Client: Which surface of this Robertkochia four-helix bundle protein does the antibody Fv cover?

Target: MNHLEIKSFEFSLNIVKFCKGLATEQKEYIISKQLLKSGTAIGANYREAAYAESRADFIHKMCISQKECNETIYWLDILQRSNDYDEEFQKQLKEEATVLMKLISKTILTAKRNRKAQKI

Starting Fv: VH: QVQLQQPGAELVKPGASVKLSCKASGYTFLVYYMHWVKQRPGRGLEWIGRIMPLTLTTKYNEKFKSKATLTVDKPSSTAYMQLSSLTSEDSAVYYCARRSIRRSSGFDYWGQGTTLTVSS VL: QAVVTQESALTTSPGETVTLTCRSSTGAITTDSRVNWVQEKPDHLFTGLIGGISNRIPGVPARFSGSLIGDKAALTITGAQTEDEAIYFCALEEDGVAVFGGGTKLTVL

Co-folded model of the target and the binder:
């Protein structure tokens, strides 16, 4: 099983539980919705890339996953800086998202290099 | 009705280990910190450590780092503290207390405590 | 590693205003500090009163308030009642680590 697949799925599960807690326990309805959408989309777009019709399409779908990961980090940063929440909890999720960002970026770079090599 | 249920008493022999439980109900267990506190007569309160059930991340008082291990069982909403290599100095009342992720939060709900007696 | 210092005992009367203080050995308590106040009543009955410096936990009577007085955190009971006779602990939180004070025994006569 792919390392990125496992990590993105487990992160999605954690994001769902965290965002549900934000909504029900902390009445944070707006940021929880945004974070839920972007955080679960990382893995969703990664899974979609498995059915890409070309290497160019694969790179495109992985770039969408990369953008969703970046947006997720943004919403976690907003929570941290709001002064409403203890930063340690968001920090752990941000560390997980940062690991995903590195893996996605490496996958994109490898795919771009292989695409150039094939073209020649 | 937030409740933290702890057994009233535990009697154990020196050198053994014990696993103290704290069963949570009436709230979203996974997204609140669970703290553990030791009370001996005339000694006030000593903070032992905390765990975030969702991420399983822990922090410990250095004094208790080799004595206590914090875990959770997510399905049963139960936090555990294992105390190892028990001595008479470990005889105390042990509490669990929850804390939300909000910066302005406090230790709002406490268990009734487990009286641990270490005796031969 | 901080030492948190509280008065060991205070006595007040019903209807009086009393202030308990909490001091850190590592420096002044400021608006950025995270100080909690907890009440212990007989038979190990603990309840939270204040989170942060001044945030009253829901359900706590309005006579309890938290504040800063100089470099210390303070818990003020405005119009003390006989049921307020208890031990009051402050806890200072820093980077996810908590340190409790020795507790203040409040007697209401």
């Amino acid at each position: 099983m792919n390392h990125l697949e496992i990590k993105s799925f487990e992160f999605s599960l954690n994001i769902v539980k965290f965002c549900k807690g934000l909504a029900t326990e902390q009445k944070e309805y707006i940021i929880s919705k945004q974070l839920l959408k972007s955080g679960t989309a990382i893995g969703a777009n990664y899974r979609e890339a498995a059915y890409a019709e070309s290497r160019a399409d694969f790179i495109h779908k992985m770039c969408i996953s990369q953008k969703e990961c970046n947006e997720t980090i943004y919403w976690l940063d907003i929570l941290q800086r709001s002064n409403d929440y203890d930063e340690e909890f968001q920090k752990q999720l941000k560390e997980e998202a940062t690991v995903l960002m590195k893996l996605i970026s490496k996958t994109i770079l490898t795919a771009k290099r292989n695409r150039k090599a094939q073209k020649i | 009705q937030v409740q933290l249920q702890q057994p009233g008493a535990e009697l154990v022999k020196p050198g053994a280990s014990v696993k103290l439980s704290c069963k949570a109900s009436g709230y979203t267990f996974l997204v609140y910190y669970m703290h553990w506190v030791k009370q001996r007569p005339g000694r006030g309160l000593e903070w032992i450590g905390r765990i975030m059930p969702l991420t399983l991340t822990t922090k410990y008082n250095e004094k208790f780092k080799s004595k206590a291990t914090l875990t959770v069982d997510k399905p049963s909403s139960t936090a555990y503290m294992q105390l190892s290599s028990l001595t008479s100095e470990d005889s105390a009342v042990y509490y669990c207390a929850r804390r939300s992720i909000r910066r302005s939060s406090g230790f709002d709900y406490w268990g009734q405590g487990t009286t641990l007696t270490v005796s031969s | 590693q901080a030492v948190v210092t509280q008065e060991s005992a205070l006595t007040t009367s019903p209807g009086e205003t009393v202030t308990l203080t909490c001091r850190s050995s590592t420096g002044a308590i400021t608006t950025d500090s995270r100080v909690n106040w907890v009440q212990e009543k007989p038979d190990h009955l603990f309840t939270g009163l204040i989170g942060g410096i001044s945030n009253r936990i829901p359900g706590v009577p309005a006579r309890f308030s938290g504040s800063l007085i100089g470099d210390k955190a303070a818990l003020t009971i405005t119009g003390a009642q006989t049921e307020d006779e208890a031990i009051y602990f402050c806890a200072l939180e820093e980077d996810g680590v908590a340190v409790f004070g020795g507790g203040t025994k409040l007697t209401v006569l």

Consultant: Two helical stretches and an adjoining loop, mostly through the heavy chain. Numbering runs sequentially along each chain. The structures and binding effects, however plausible, are computed rather than measured.

Client: Heavy K59 rests against target E88. What is the verdict on K59->G?

Consultant: Neutral, by prediction. Glycine makes no lasting contact, while heavy R103 trades packing against target D84 for a salt bridge to E87. The lysine seems dispensable, but the parent sequence stays.

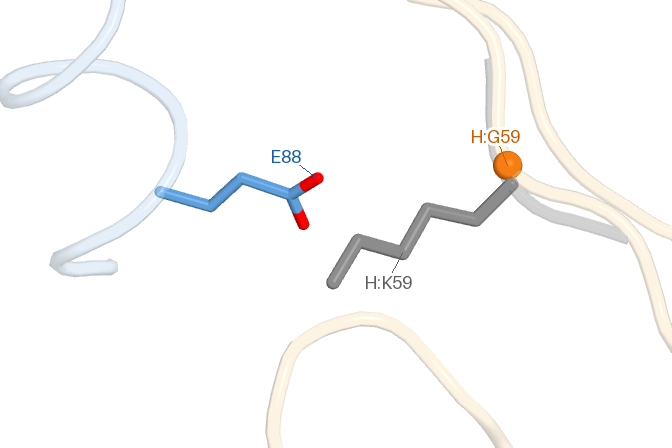
Heavy K59->G beside target E88, with the old side chain gray, the new one orange and target residues blue. Each close-up shows one of several predicted models, with close polar atoms joined by dashes; some don't hold up in repeat predictions, and the text doesn't count them.

Client: Heavy M52 only grazes target F89. Does the M52->F mutant lose affinity?

Consultant: No, it gains predicted affinity and becomes the parent sequence. Phenylalanine packs against F89, and that aromatic contact probably outweighs a lost salt bridge between light R34 and target D86.

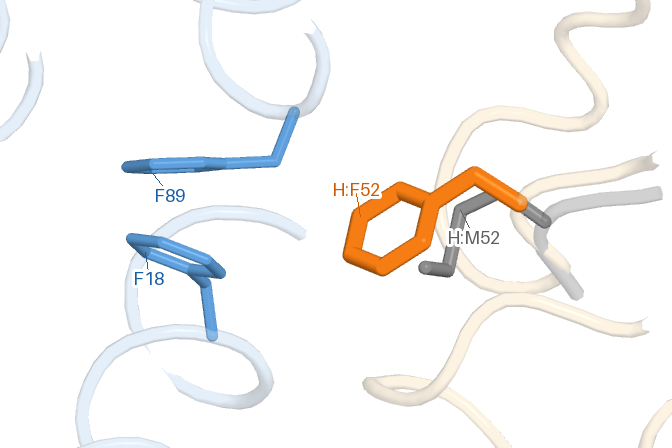
Heavy M52->F with target F18 and F89.

Client: Heavy R50 forms a salt bridge with target E88, and heavy T55 touches target Q92. Would dropping R50->Y/T55->V mean missing a better binder?

Consultant: Yes, it is predicted to bind better, and both substitutions carry forward. Tyrosine packs against E88 and hydrogen-bonds to it, while valine reaches target L93 as well as Q92. Heavy T57 leaves Q92, but salt bridges form from heavy R102 to target D84 and light R34 to target D86. Added nonpolar packing may help, though neither substitution can take sole credit.

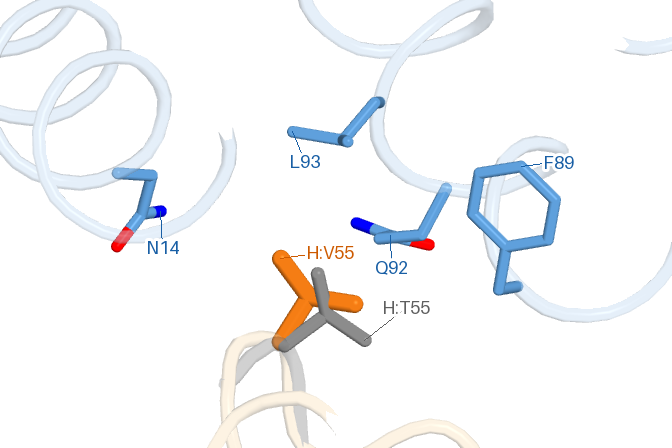
Heavy T55->V with target N14, F89, Q92 and L93.

Client: Light G96 hardly reaches target E88. Verdict on G96->A?

Consultant: Neutral in the model, so glycine stays. The added methyl meets E88, apparently too small a contact to matter.

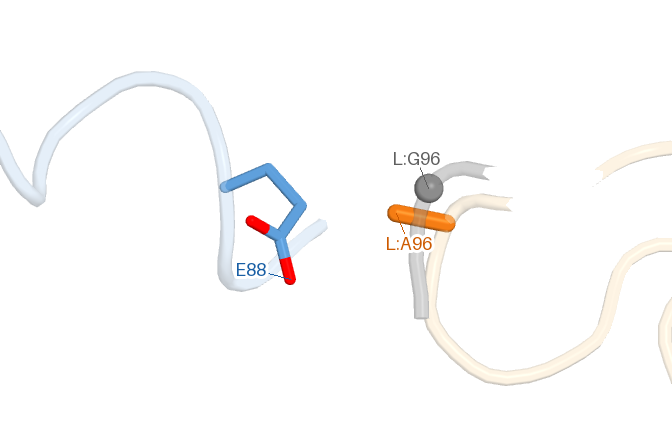
Light G96->A beside target E88.

Client: Heavy L54 lies against target N14, K17 and F18. Does L54->V cost affinity?

Consultant: No, predicted affinity is preserved, and the parent sequence stands. Valine touches the same three residues. Heavy V31, F52 and V55 gain contacts while heavy R102 loses several polar ones, perhaps balancing out.

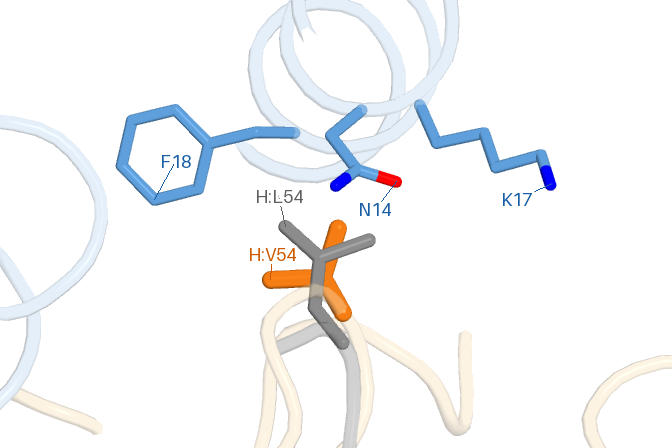
Heavy L54->V with target N14, K17 and F18.

Client: Heavy L54->H/light G96->Y changes that same leucine and the glycine near target E88. Would I miss a better binder by skipping it?

Consultant: No, skip it; predicted binding declines steeply. No reliable bound arrangement emerges. Histidine may be too polar or tyrosine too bulky, but their effects cannot be separated.

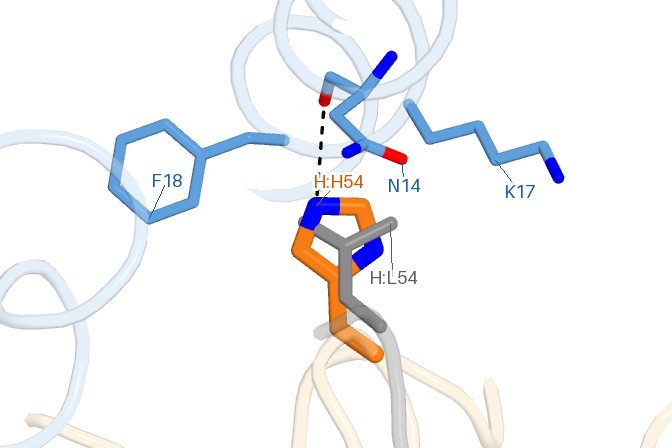
Heavy L54->H with target N14, K17 and F18.

Client: Heavy T28 hydrogen-bonds to target E25. Heavy R102 hydrogen-bonds to target Q26 and Y85 and pairs with D84. Verdict on T28->S/R102->L?

Consultant: Neutral, as computed, and neither is adopted. Serine holds E25 and adds a hydrogen bond to target T24, while leucine keeps only packing against Y85. Either the arginine's polar bonds contribute little or serine compensates.

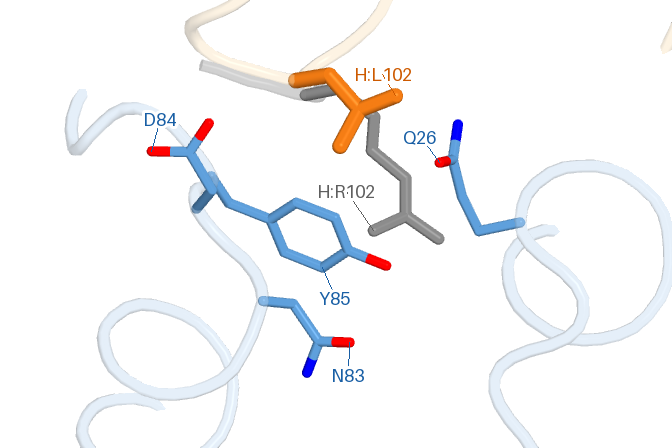
Heavy R102->L with target Q26, N83, D84 and Y85.

Client: Heavy F52 meets target F89, and heavy R103 lies along target N83, D84 and Y85, bonding backbone to backbone with D84. Does F52->Y/R103->H lose affinity?

Consultant: Yes, the predicted loss is large, and the complex is too uncertain to read contacts from. Burying a hydroxyl or losing arginine beside an acidic loop could each be responsible.

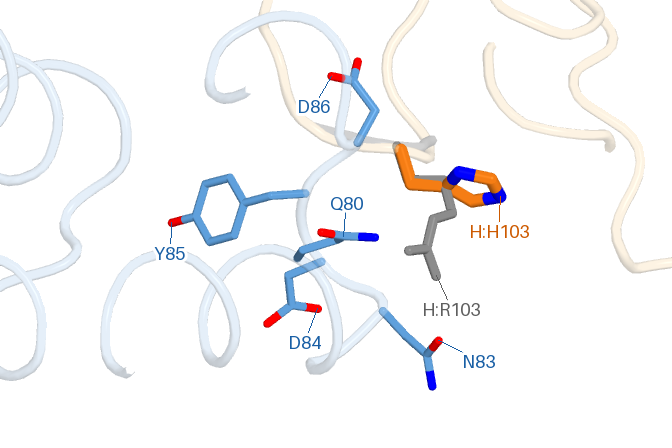
Heavy R103->H laid onto the parent's pose, with target Q80, N83, D84, Y85 and D86.

Client: Heavy F52->W/S100->H replaces that partner of target F89 and a serine skimming target Q26 and D86. Would omitting it forfeit a better binder?

Consultant: No, binding is expected to be far weaker, with no dependable pose. Both side chains grow, so crowding at either site is plausible.

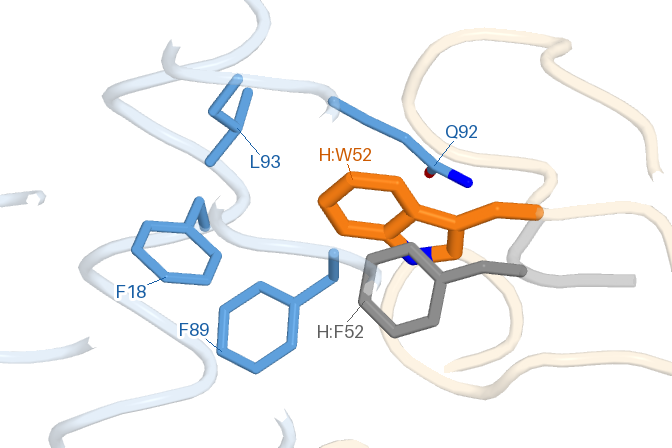
Heavy F52->W with target F18, F89, Q92 and L93.

Client: Heavy V55 sits against target Q92 and L93. Verdict on V55->P?

Consultant: Detrimental, by prediction. Proline keeps both contacts, but neighboring heavy L54 loses target F18. Proline's constrained backbone may reshape CDR-H2.

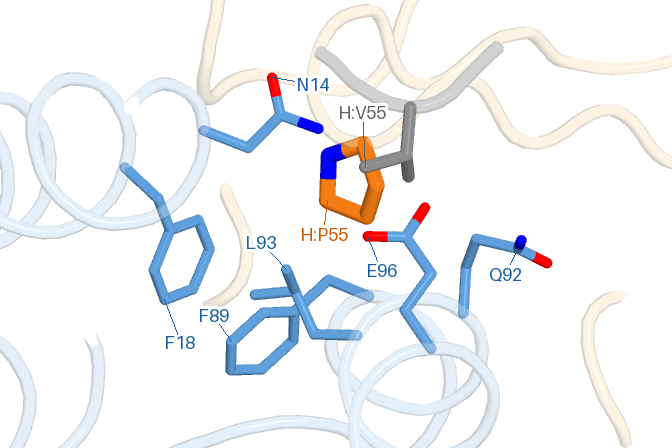
Heavy V55->P with target N14, F18, F89, Q92, L93 and E96.

Client: Heavy I101 nestles among target F18, Q26, Y85 and F89, its backbone bonded to that of D86. Does I101->R lose affinity?

Consultant: Yes, modelled affinity falls sharply, and no convincing complex forms. This largely aromatic pocket probably cannot accommodate a long, charged side chain.

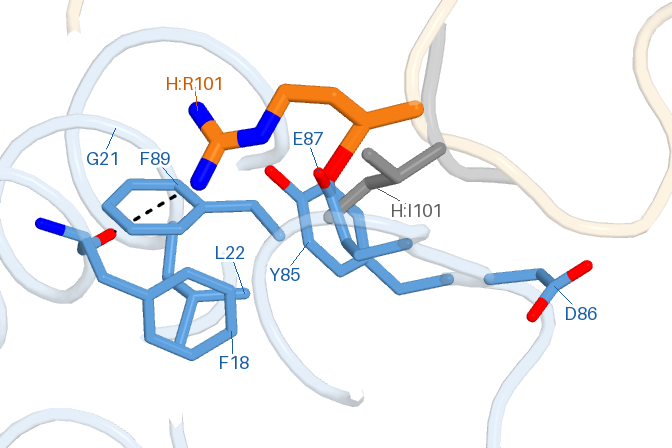
Heavy I101->R with target residues including F18, L22, Y85 and F89.

Client: Heavy R99 makes a salt bridge with target D86. If I drop R99->Y, am I missing a better binder?

Consultant: No, drop it; predicted binding is much poorer. The mutant's placement is uncertain, but tyrosine cannot supply the positive charge that D86 seems to need.

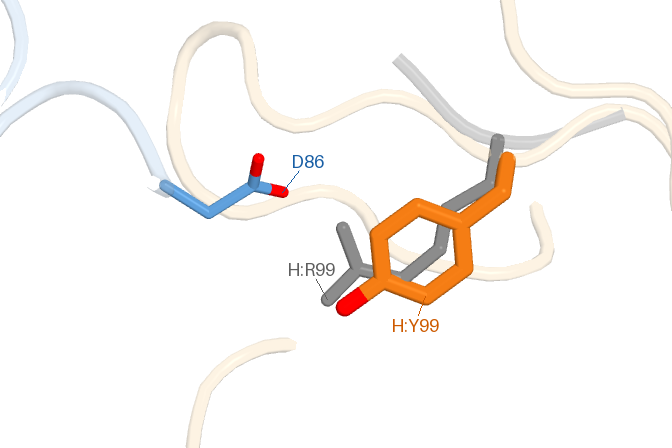
Heavy R99->Y laid onto the parent's pose, beside target D86.

Client: Back to heavy L54, against target N14, K17 and F18. Verdict on L54->M?

Consultant: Strongly detrimental in the prediction. Methionine keeps K17 and F18 but loses N14. Also gone are heavy Y50's hydrogen bond to target E88, heavy V55's contact with target L93 and heavy R99's salt bridge. Since valine is tolerated, a branched side chain may seat this loop better.

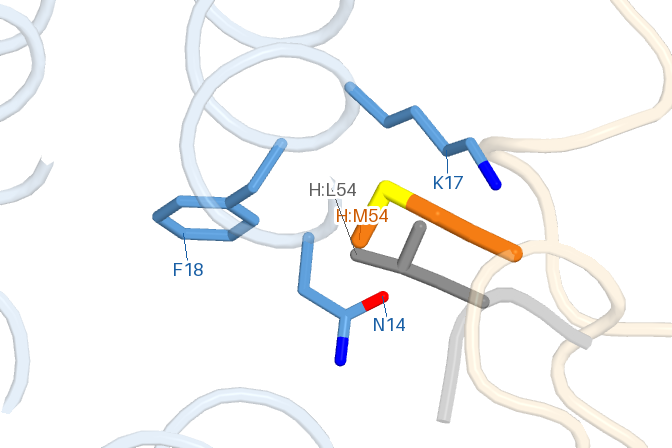
Heavy L54->M with target N14, K17 and F18.

Client: Heavy T28 touches target E25, hydrogen-bonding through both side chain and backbone. Does T28->D lose affinity?

Consultant: No, it gains predicted affinity and joins the parent sequence. Aspartate keeps the backbone bond and packing, and heavy V31 now touches E25 too. Yet a side-chain bond disappears and two negative charges sit close together, so the contacts do not explain the gain.

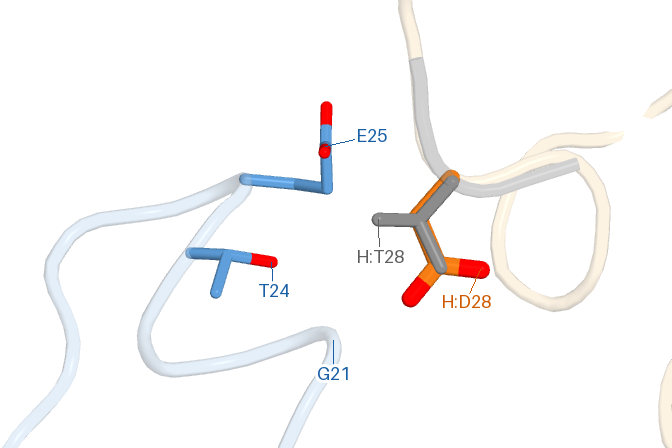
Heavy T28->D with target G21, T24 and E25.

Client: Heavy I101 now contacts target Q26, Y85 and F89, plus the D86 backbone. Would leaving out I101->L mean missing a better binder?

Consultant: No, expected binding declines. Leucine exchanges Q26 for target F18 and keeps the rest. The pocket apparently selects for shape as well as hydrophobicity.

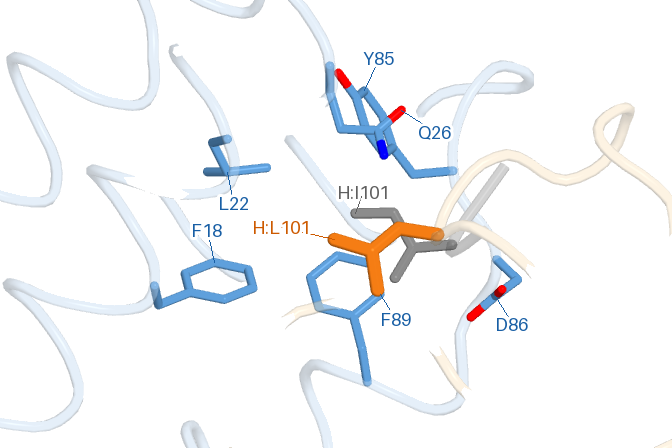
Heavy I101->L with target F18, L22, Q26, Y85, D86 and F89.

Client: Heavy Y33 lies against target D86, E88 and F89, hydrogen-bonding to D86 and the F89 backbone. Verdict on Y33->F?

Consultant: Detrimental, as modelled. The ring keeps its packing but both hydrogen bonds vanish, suggesting that the hydroxyl matters.

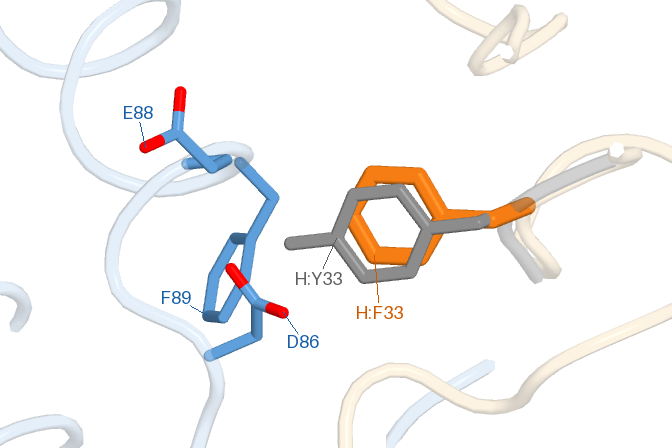
Heavy Y33->F with target D86, E88 and F89.

Client: Heavy S100 only brushes target Q26 and D86. Does S100->D lose affinity?

Consultant: Yes, a great deal by prediction, leaving no trustworthy pose. Aspartate may be repelled by D86 or simply lack room.

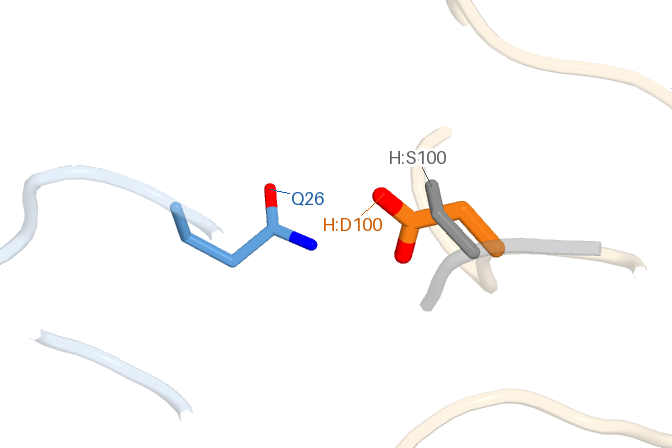
Heavy S100->D laid onto the parent's pose, beside target Q26.

Client: Which design is best overall?

Consultant: Heavy T28->D/R50->Y/M52->F/T55->V, with the light chain unchanged. It is predicted to bind far better than the starting Fv, through a confidently modelled interface.

Final Fv: VH: QVQLQQPGAELVKPGASVKLSCKASGYDFLVYYMHWVKQRPGRGLEWIGYIFPLVLTTKYNEKFKSKATLTVDKPSSTAYMQLSSLTSEDSAVYYCARRSIRRSSGFDYWGQGTTLTVSS VL: QAVVTQESALTTSPGETVTLTCRSSTGAITTDSRVNWVQEKPDHLFTGLIGGISNRIPGVPARFSGSLIGDKAALTITGAQTEDEAIYFCALEEDGVAVFGGGTKLTVL

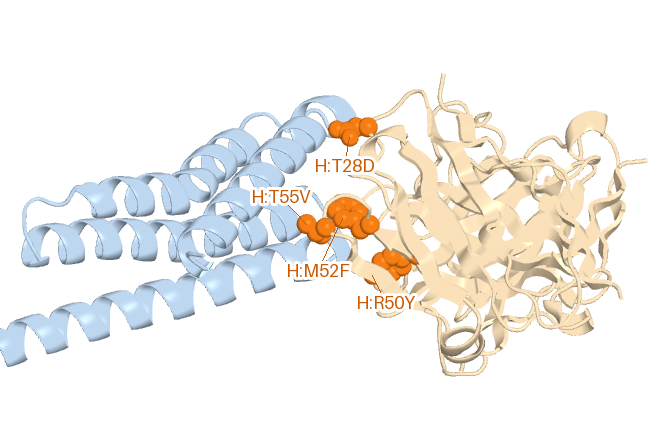
The whole final complex, with the target pale blue, the binder pale orange and the substituted side chains as orange spheres.

Client: So what does this target want from a binder?

Consultant: The predictions favor closely fitted hydrophobic side chains over target F18, Y85, F89 and L93. That means isoleucine at heavy 101, phenylalanine at heavy 52, and leucine or valine at heavy 54. Valine at heavy 55 and tyrosine at heavy 50 are favored as a pair.

Around that core, they favor heavy Y33's hydroxyl and heavy R99's positive charge facing target D86, with CDR-H3 backbone bonds to target D84 and D86. Aspartate is preferred at heavy 28, for unclear reasons. Heavy 59 looks more forgiving, as does heavy 102, at least alongside serine at heavy 28.

The predictions argue against arginine or even leucine at heavy 101, methionine at heavy 54, proline at heavy 55 and aspartate at heavy 100, where a small serine is the safer choice despite its faint contacts. Larger rings at heavy 52 also warrant caution, though they appear only in double mutants.